Engineer: The target is a Fis family transcriptional regulator from Paraburkholderia.
Target sequence: MRTVYVAWFLQQAGYGDEPLELYKLAEYAVEAALTLAHESGEWRLADDALPVFEKLLALHDSQLAVAPLHKVVDAERRLARFLHGTASSPIPEGE
Starting binder: SPEEGFEEMREEVVEEFLRRARRAAEEAAEEEDPEEALRRVAEALLRLAPAVTALLTDIYEDFLDRYGP

Modelled complex:
């Protein structure tokens, strides 16, 4: 989940131009894998999650190539604050 | 063990992402510049394997944080 949220924070800082839906789908795919592992002990990713993660990783690679180091550090700090907070997701509903 | 199940899934997913990267690099090699195509293949392989591994490691750590001891 860290990579999904850092990529989101970097896009909010002006790095990347993917639709909100990409982040929502990536978050859902991680949650589904965690739920399955907890409920069944089986580790599996849905077939439709792989293209989503592929696109997210390509985006994040581009972000790290162009973003100044201090922007990446700021995104990591936002993640750390979120993880210590009470919210369930930093990604908006998007309705 | 739960760790063995995760390791099996991790290996399969890493192989699939590497196969996708190889396909993308082969498509790039259809360009007129074979040296650029070779550089793109090398960069893709060097970037993708660690990125996929980090993503999957994050998921396993999330599981331990939620349901671990």
């Amino acid at each position: 989940m860290r990579t999904v949220y850092v990529a989101w924070f970097l896009q909010q800082a002006g790095y990347g131009d993917e639709p909100l839906e990409l982040y929502k789908l990536a978050e859902y795919a991680v949650e589904a894998a965690l739920t399955l592992a907890h409920e069944s002990g089986e580790w599996r990713l849905a077939d439709d999650a792989l293209p989503v993660f592929e696109k997210l990783l390509a985006l994040h690679d581009s972000q790290l190539a162009v973003a100044p180091l201090h922007k990446v550090v700021d995104a990591e700090r936002r993640l750390a604050r979120f993880l210590h907070g009470t919210a369930s997701s930093p990604i908006p509903e998007g309705e | 063990s739960p760790e063995e199940g995760f390791e099996e899934m991790r290996e399969e997913v890493v192989e699939e992402f590497l196969r996708r990267a190889r396909r993308a690099a082969e498509e790039a090699a259809e360009e007129e510049d074979p040296e650029e195509a070779l550089r793109r293949v090398a960069e893709a392989l060097l970037r993708l394997a660690p990125a996929v591994t980090a993503l999957l490691t994050d998921i396993y750590e999330d599981f331990l944080d939620r349901y671990g001891p």

Analyst: All structures and binding changes here are computed, not measured in the lab.

Engineer: True or false: mutating the binder's phenylalanine 6 to leucine and phenylalanine 17 to lysine makes it a weaker binder.

Analyst: True, predicted binding is far weaker, with no reliable placement on the target. In the parent, the best design so far, these first-helix rings rest on the target: Phe6 on Trp43, Phe17 on Leu50 and Glu54. Leucine offers less surface and lysine brings charge beside a hydrophobic residue, so either could be responsible.

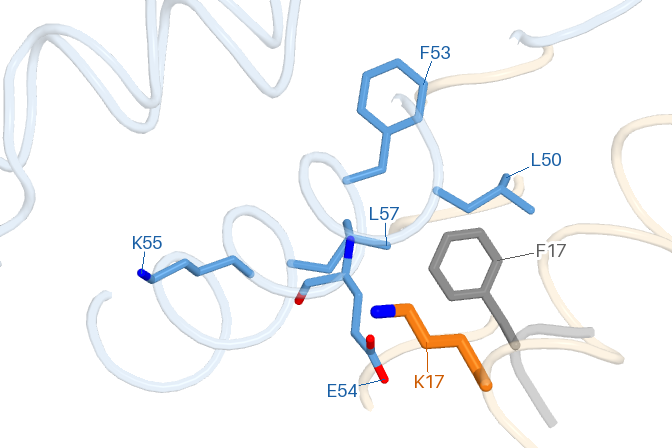
Phenylalanine 17 to lysine, overlaid on the parent's pose near target Leu50 and Glu54, with the old side chain gray, the new one orange and target residues blue. The close-ups each come from a single predicted structure, whose polar contacts are dashed; the text goes by what most predictions agree on, which may be fewer bonds.

Engineer: Do methionine 9 to valine, arginine 47 to lysine, leucine 55 to methionine and leucine 56 to phenylalanine improve complementarity?

Analyst: No, predicted binding worsens and the pose becomes uncertain. In the parent, Met9 lies against target Trp43 and Leu45, Arg47 forms a salt bridge with target Asp61, Leu55 covers target Phe53 and Leu57, and Leu56 grazes target Leu45. The mutations preserve charge and hydrophobicity, which suggests shape matters. The parent stays.

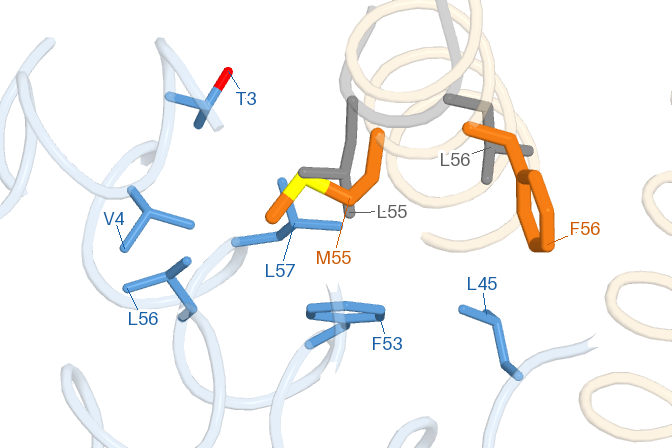
Leucine 55 to methionine and leucine 56 to phenylalanine, near target Leu45, Phe53 and Leu57.

Engineer: True or false: relative to the parent, leucine 55 to isoleucine with tyrosine 67 to leucine would favor binding.

Analyst: False; the pair is predicted to disfavor it strongly, leaving no dependable pose. Isoleucine branches nearer the backbone and may fit target Phe53 and Leu57 poorly. Leucine also removes the ring that Tyr67, on the second helix, lays against target His38.

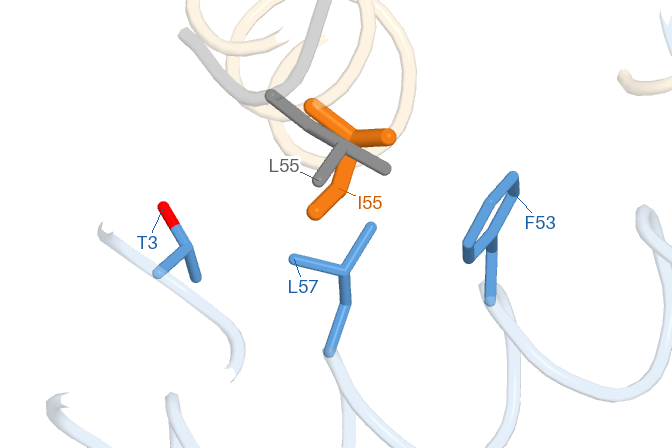
Leucine 55 to isoleucine, near target Thr3, Phe53 and Leu57.

Engineer: True or false: phenylalanine 17 to leucine with valine 52 to alanine weakens binding.

Analyst: False, predicted binding is far stronger, and this becomes the parent. Leu17 meets target Leu50 and Glu54 just as the ring did, and Ala52, like valine, only brushes target Leu57. Smaller side chains may let the helices settle better, but the contacts don't explain the gain.

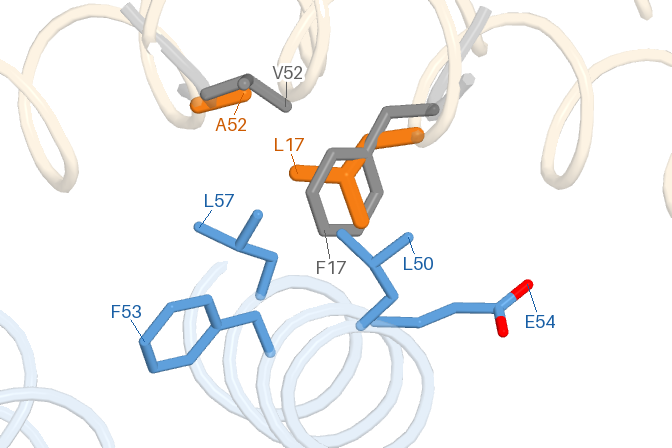
Phenylalanine 17 to leucine and valine 52 to alanine, near target Leu50, Glu54 and Leu57.

Engineer: Do proline 2 to isoleucine and alanine 51 to glycine improve the fit?

Analyst: No, modelled binding worsens, so neither is kept. Pro2 hardly reaches target Trp43, whereas Ile2 contacts it and Gly41 and makes a backbone hydrogen bond to Trp43. Binder Asp58 gains a hydrogen bond to target Thr3's backbone, and binder Asp65 a salt bridge to target Arg2. Position 51 still skims target Leu57. Glycine may destabilize the helix enough to outweigh the added contacts.

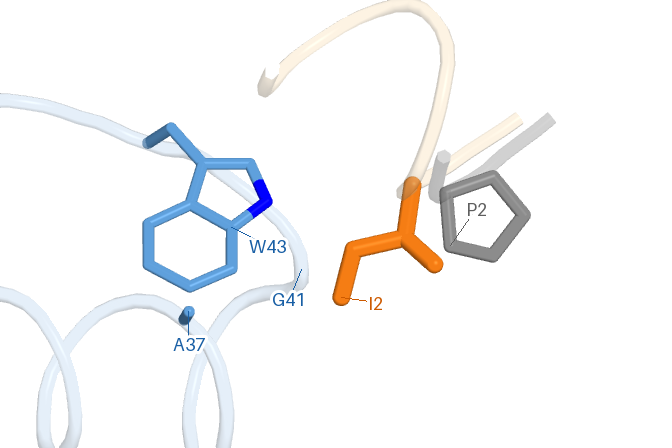
Proline 2 to isoleucine, near target Gly41 and Trp43.

Engineer: True or false: alanine 52 to phenylalanine with phenylalanine 63 to leucine would favor binding.

Analyst: False; the prediction is much worse, with no trustworthy pose. Binder Phe63 fits among target Leu34, Ala37, His38 and Trp43, a space leucine may underfill. A large ring at 52 could also crowd the area by target Leu57.

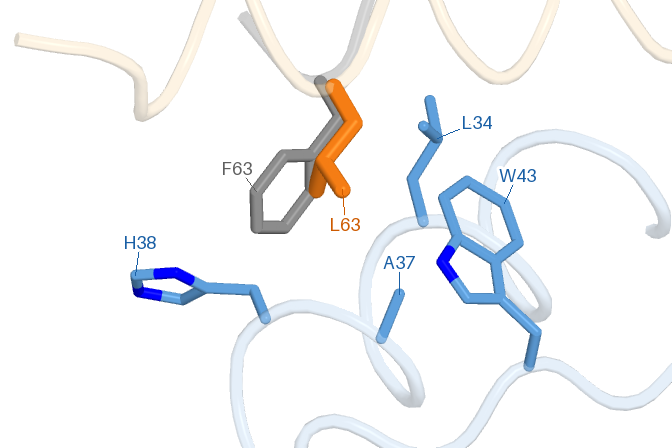
Phenylalanine 63 to leucine, among target Leu34, Ala37, His38 and Trp43.

Engineer: True or false: glutamate 12 to alanine, glutamate 43 to serine, leucine 48 to methionine and tyrosine 67 to phenylalanine together weaken binding.

Analyst: False, predicted binding strengthens, and all of them enter the parent. Binder positions 12 and 43 have no lasting target contact before or after. Met48 keeps leucine's contact with target Leu57, and Phe67 stays on target His38 without the hydroxyl.

Elsewhere, binder Met9 reaches target Arg44, Arg20 reaches Pro51, and Leu17 trades Leu50 for Phe53, while binder Leu55 and Ile59 lose target Thr3 and Leu34. No single mutation can take the credit.

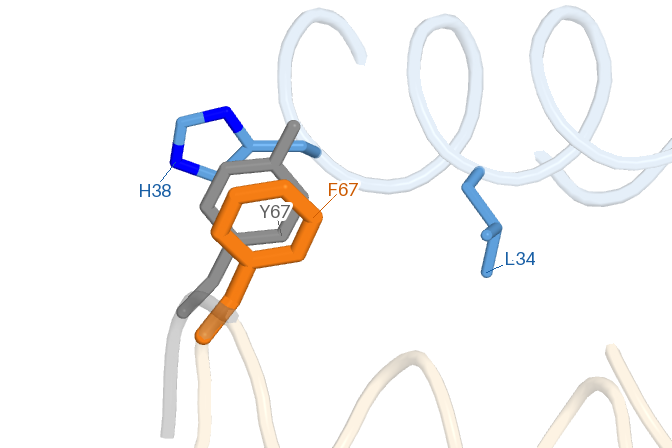
Tyrosine 67 to phenylalanine, near target Leu34 and His38.

Engineer: Do arginine 20 to tryptophan and arginine 47 to glutamate improve complementarity?

Analyst: No, computed binding drops sharply and the placement is unreliable. The parent's Arg20 lies against target Pro51 and pairs with Glu54, while its Arg47 pairs with target Asp61. Neither replacement can form those salt bridges, and glutamate would probably repel Asp61.

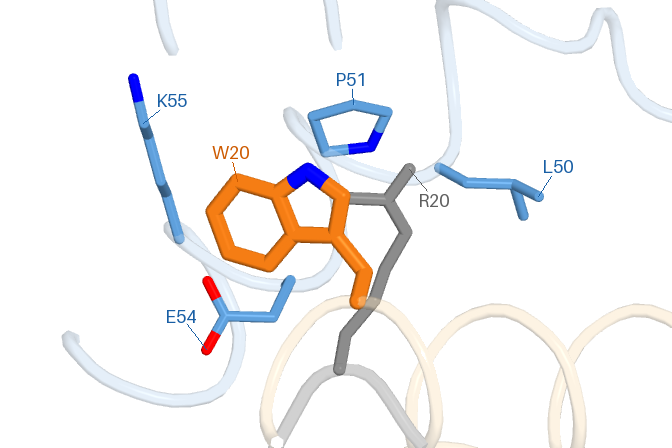
Arginine 20 to tryptophan, near target Pro51 and Glu54.

Engineer: True or false: arginine 47 to asparagine with phenylalanine 63 to valine would favor binding.

Analyst: False; they are expected to disfavor it greatly, and no convincing pose emerges. Asparagine offers no charge to target Asp61, and valine is probably too small to span target Leu34, Ala37, His38 and Trp43. Either loss could suffice.

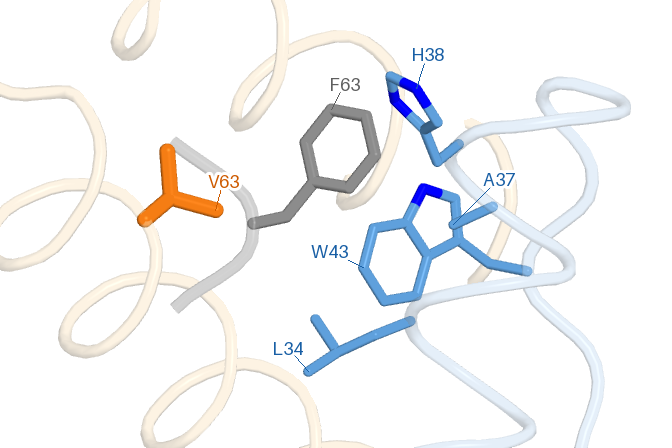
Phenylalanine 63 to valine, among target Leu34, Ala37, His38 and Trp43.

Engineer: True or false: leucine 55 to lysine makes it a weaker binder.

Analyst: True, it is far weaker in the prediction, with no settled pose. This mutation acts alone, so the position itself matters. Leu55 sits on target Phe53 and Leu57, a nonpolar patch where burying a charge is likely costly.

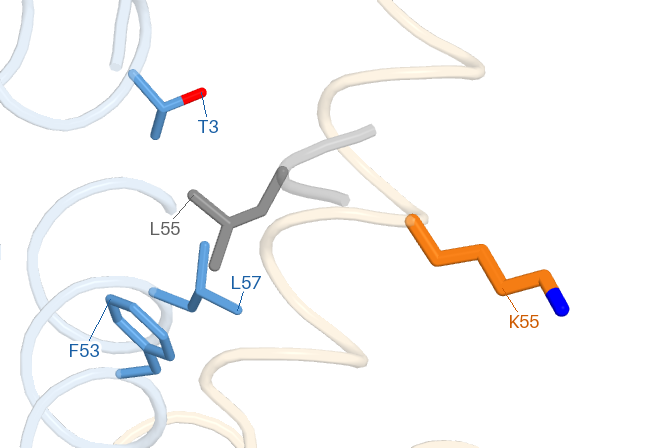
Leucine 55 to lysine, overlaid on the parent's pose near target Phe53 and Leu57.

Engineer: Do alanine 51 to glycine, aspartate 58 to glutamate, aspartate 62 to leucine and proline 69 to asparagine improve the interface?

Analyst: No, predicted binding is much worse and the pose is in doubt. Binder Asp58 hydrogen-bonds to target Thr3, and glutamate may be too long for that. Binder Asp62 touches target Leu34, hydrogen-bonds to Met1's backbone and pairs with Arg2; leucine cannot supply those polar links. Ala51 only grazes target Leu57, and Pro69, in the tail, makes no regular contact.

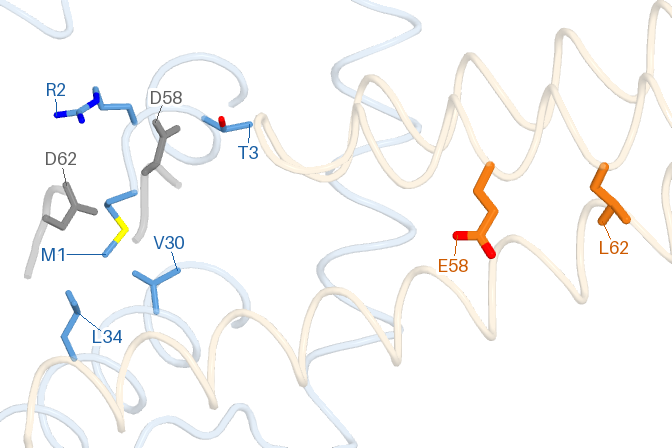
Aspartate 62 to leucine and aspartate 58 to glutamate, overlaid on the parent's pose near target Met1, Arg2, Thr3 and Leu34.

Engineer: True or false: phenylalanine 6 to alanine would favor binding.

Analyst: False; it is predicted to hurt badly, leaving no credible placement. Alanine's methyl group cannot replace the broad ring against target Trp43. With nothing else changed, that contact looks like an anchor.

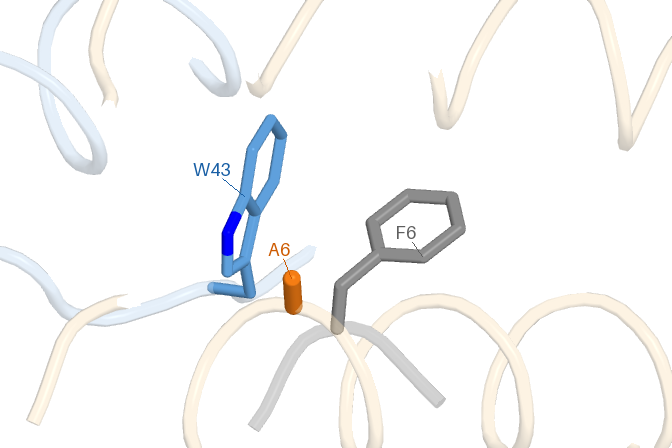
Phenylalanine 6 to alanine, overlaid on the parent's pose beside target Trp43.

Engineer: True or false: phenylalanine 6 to methionine with aspartate 65 to arginine weakens binding.

Analyst: True, modelled binding is far weaker and the pose uncertain. Flexible methionine may cover target Trp43 less well than a flat ring. Binder Asp65 sits just within reach of target Arg2, so arginine there could add repulsion.

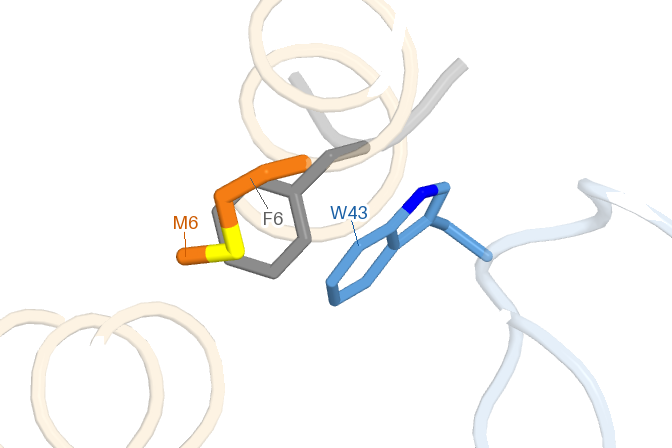
Phenylalanine 6 to methionine, beside target Trp43.

Engineer: Does methionine 48 to phenylalanine improve complementarity?

Analyst: No, predicted binding worsens, and Met48 stays. The ring still contacts target Leu57, while binder Leu17 and Arg20 pick up target Leu50 and binder Ile59 regains target Leu34. Those contacts don't account for the decline; perhaps a rigid ring adapts less well here.

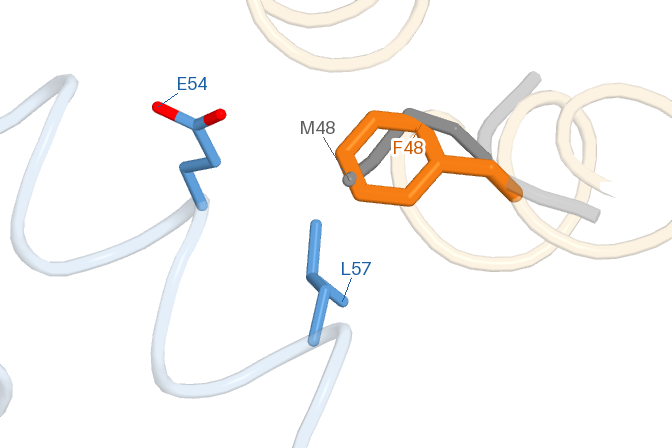
Methionine 48 to phenylalanine, near target Glu54 and Leu57.

Engineer: True or false: arginine 20 to lysine, arginine 40 to glutamate, threonine 57 to serine and glutamate 61 to arginine would favor binding.

Analyst: False; they strongly disfavor it in the prediction. Lys20 still touches target Glu54 but loses the salt bridge and the Pro51 contact. At binder position 61, a salt bridge with target Arg2 becomes a close meeting of positive charges. Binder positions 40 and 57 still lack steady target contacts.

Binder Leu55 and Ile59 regain target Thr3 and Leu34, while Asp58 loses its hydrogen bond to Thr3. The disrupted charge pairs are the likeliest cause.

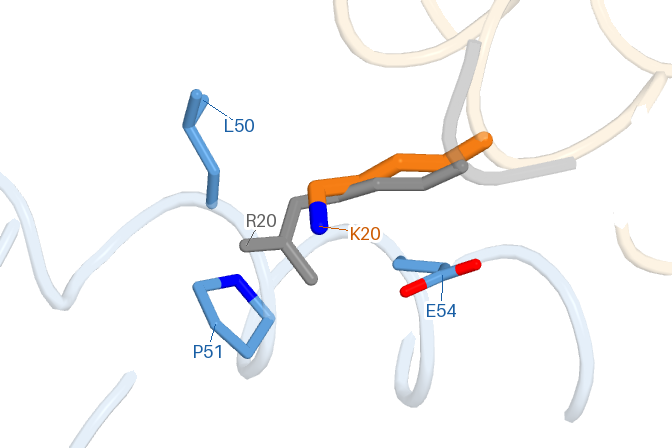
Arginine 20 to lysine, near target Pro51 and Glu54.

Engineer: True or false: valine 13 to alanine makes it a weaker binder.

Analyst: False, it is predicted to bind more strongly and becomes the parent. Val13 presses on target Leu45 and Leu50, whereas alanine scarcely meets them. Binder Leu17, Leu55 and Ile59 recover target Leu50, Thr3 and Leu34 respectively, though Asp58 loses its hydrogen bond to Thr3. Similar shifts appear in poorer designs, so the benefit may instead come from reduced crowding or alanine's preference for helices.

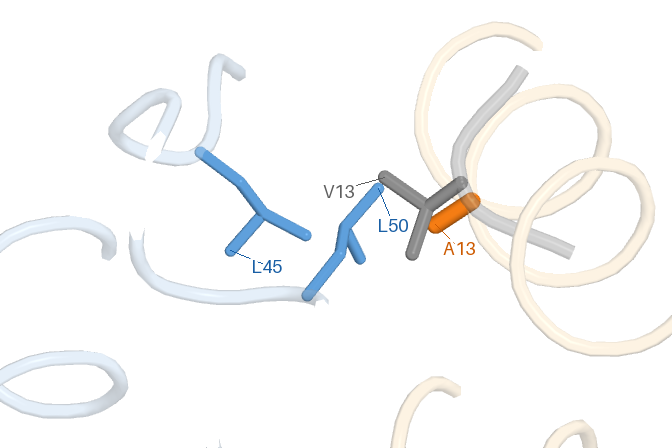
Valine 13 to alanine, near target Leu45 and Leu50.

Engineer: Do phenylalanine 6 to alanine, methionine 9 to glutamine, alanine 52 to glycine and tyrosine 60 to arginine improve complementarity?

Analyst: No, computed binding falls steeply, without a reliable pose. Binder Phe6, Met9 and Tyr60 all contact target Trp43, with Met9 also reaching Arg44 and Leu45. Smaller or more polar replacements probably dismantle that cluster, and Ala6 alone is already damaging. Glycine at 52, beside target Leu57, may also loosen the helix.

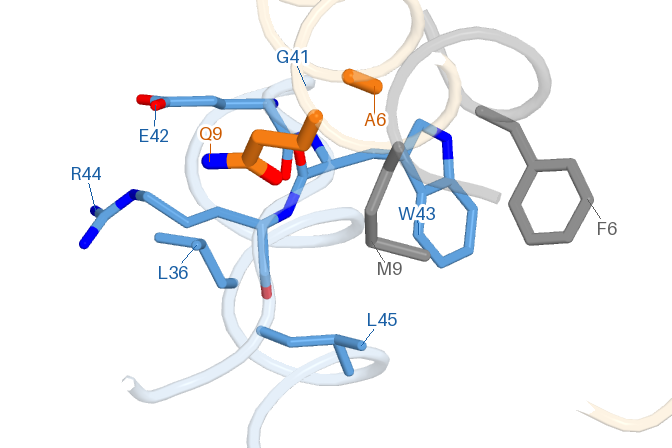
Methionine 9 to glutamine and phenylalanine 6 to alanine, overlaid on the parent's pose near target Trp43, Arg44 and Leu45.

Engineer: Which design is best overall?

Analyst: The one carrying Ala12, Ala13, Leu17, Ser43, Met48, Ala52 and Phe67. It has a confidently modelled interface and far better predicted binding than the start.
Final binder: SPEEGFEEMREAAVEELLRRARRAAEEAAEEEDPEEALRRVASALLRMAPAATALLTDIYEDFLDRFGP

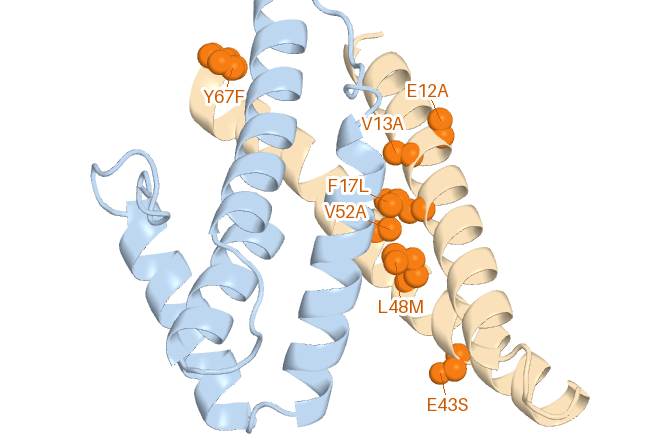
The final complex, with the target pale blue, the binder pale orange and side chains that differ from the start as orange spheres.

Engineer: What does this target want from a binder?

Analyst: The predictions favor hydrophobic coverage around target Trp43, supplied by binder Phe6, Met9, Ile59, Tyr60 and Phe63, with another ring at 67 against target His38. The target's Leu50, Phe53 and Leu57 suit aliphatic side chains: binder Leu17, Met48 and Leu55. Small alanine is favored at 13 and also appears at 52.

Around that core, the favored designs pair binder Arg20, Arg47 and Arg66 with target Glu54, Asp61 and Glu31 respectively, and keep acidic residues at 58, 61 and 62, near the target's first residues.

The clearest things to avoid are alanine at 6, lysine at 55 and phenylalanine at 48. Evidence from combined mutations also argues against shrinking Phe63, putting glycine in the second helix, breaking the salt bridges, or placing positive charge beside target Arg2.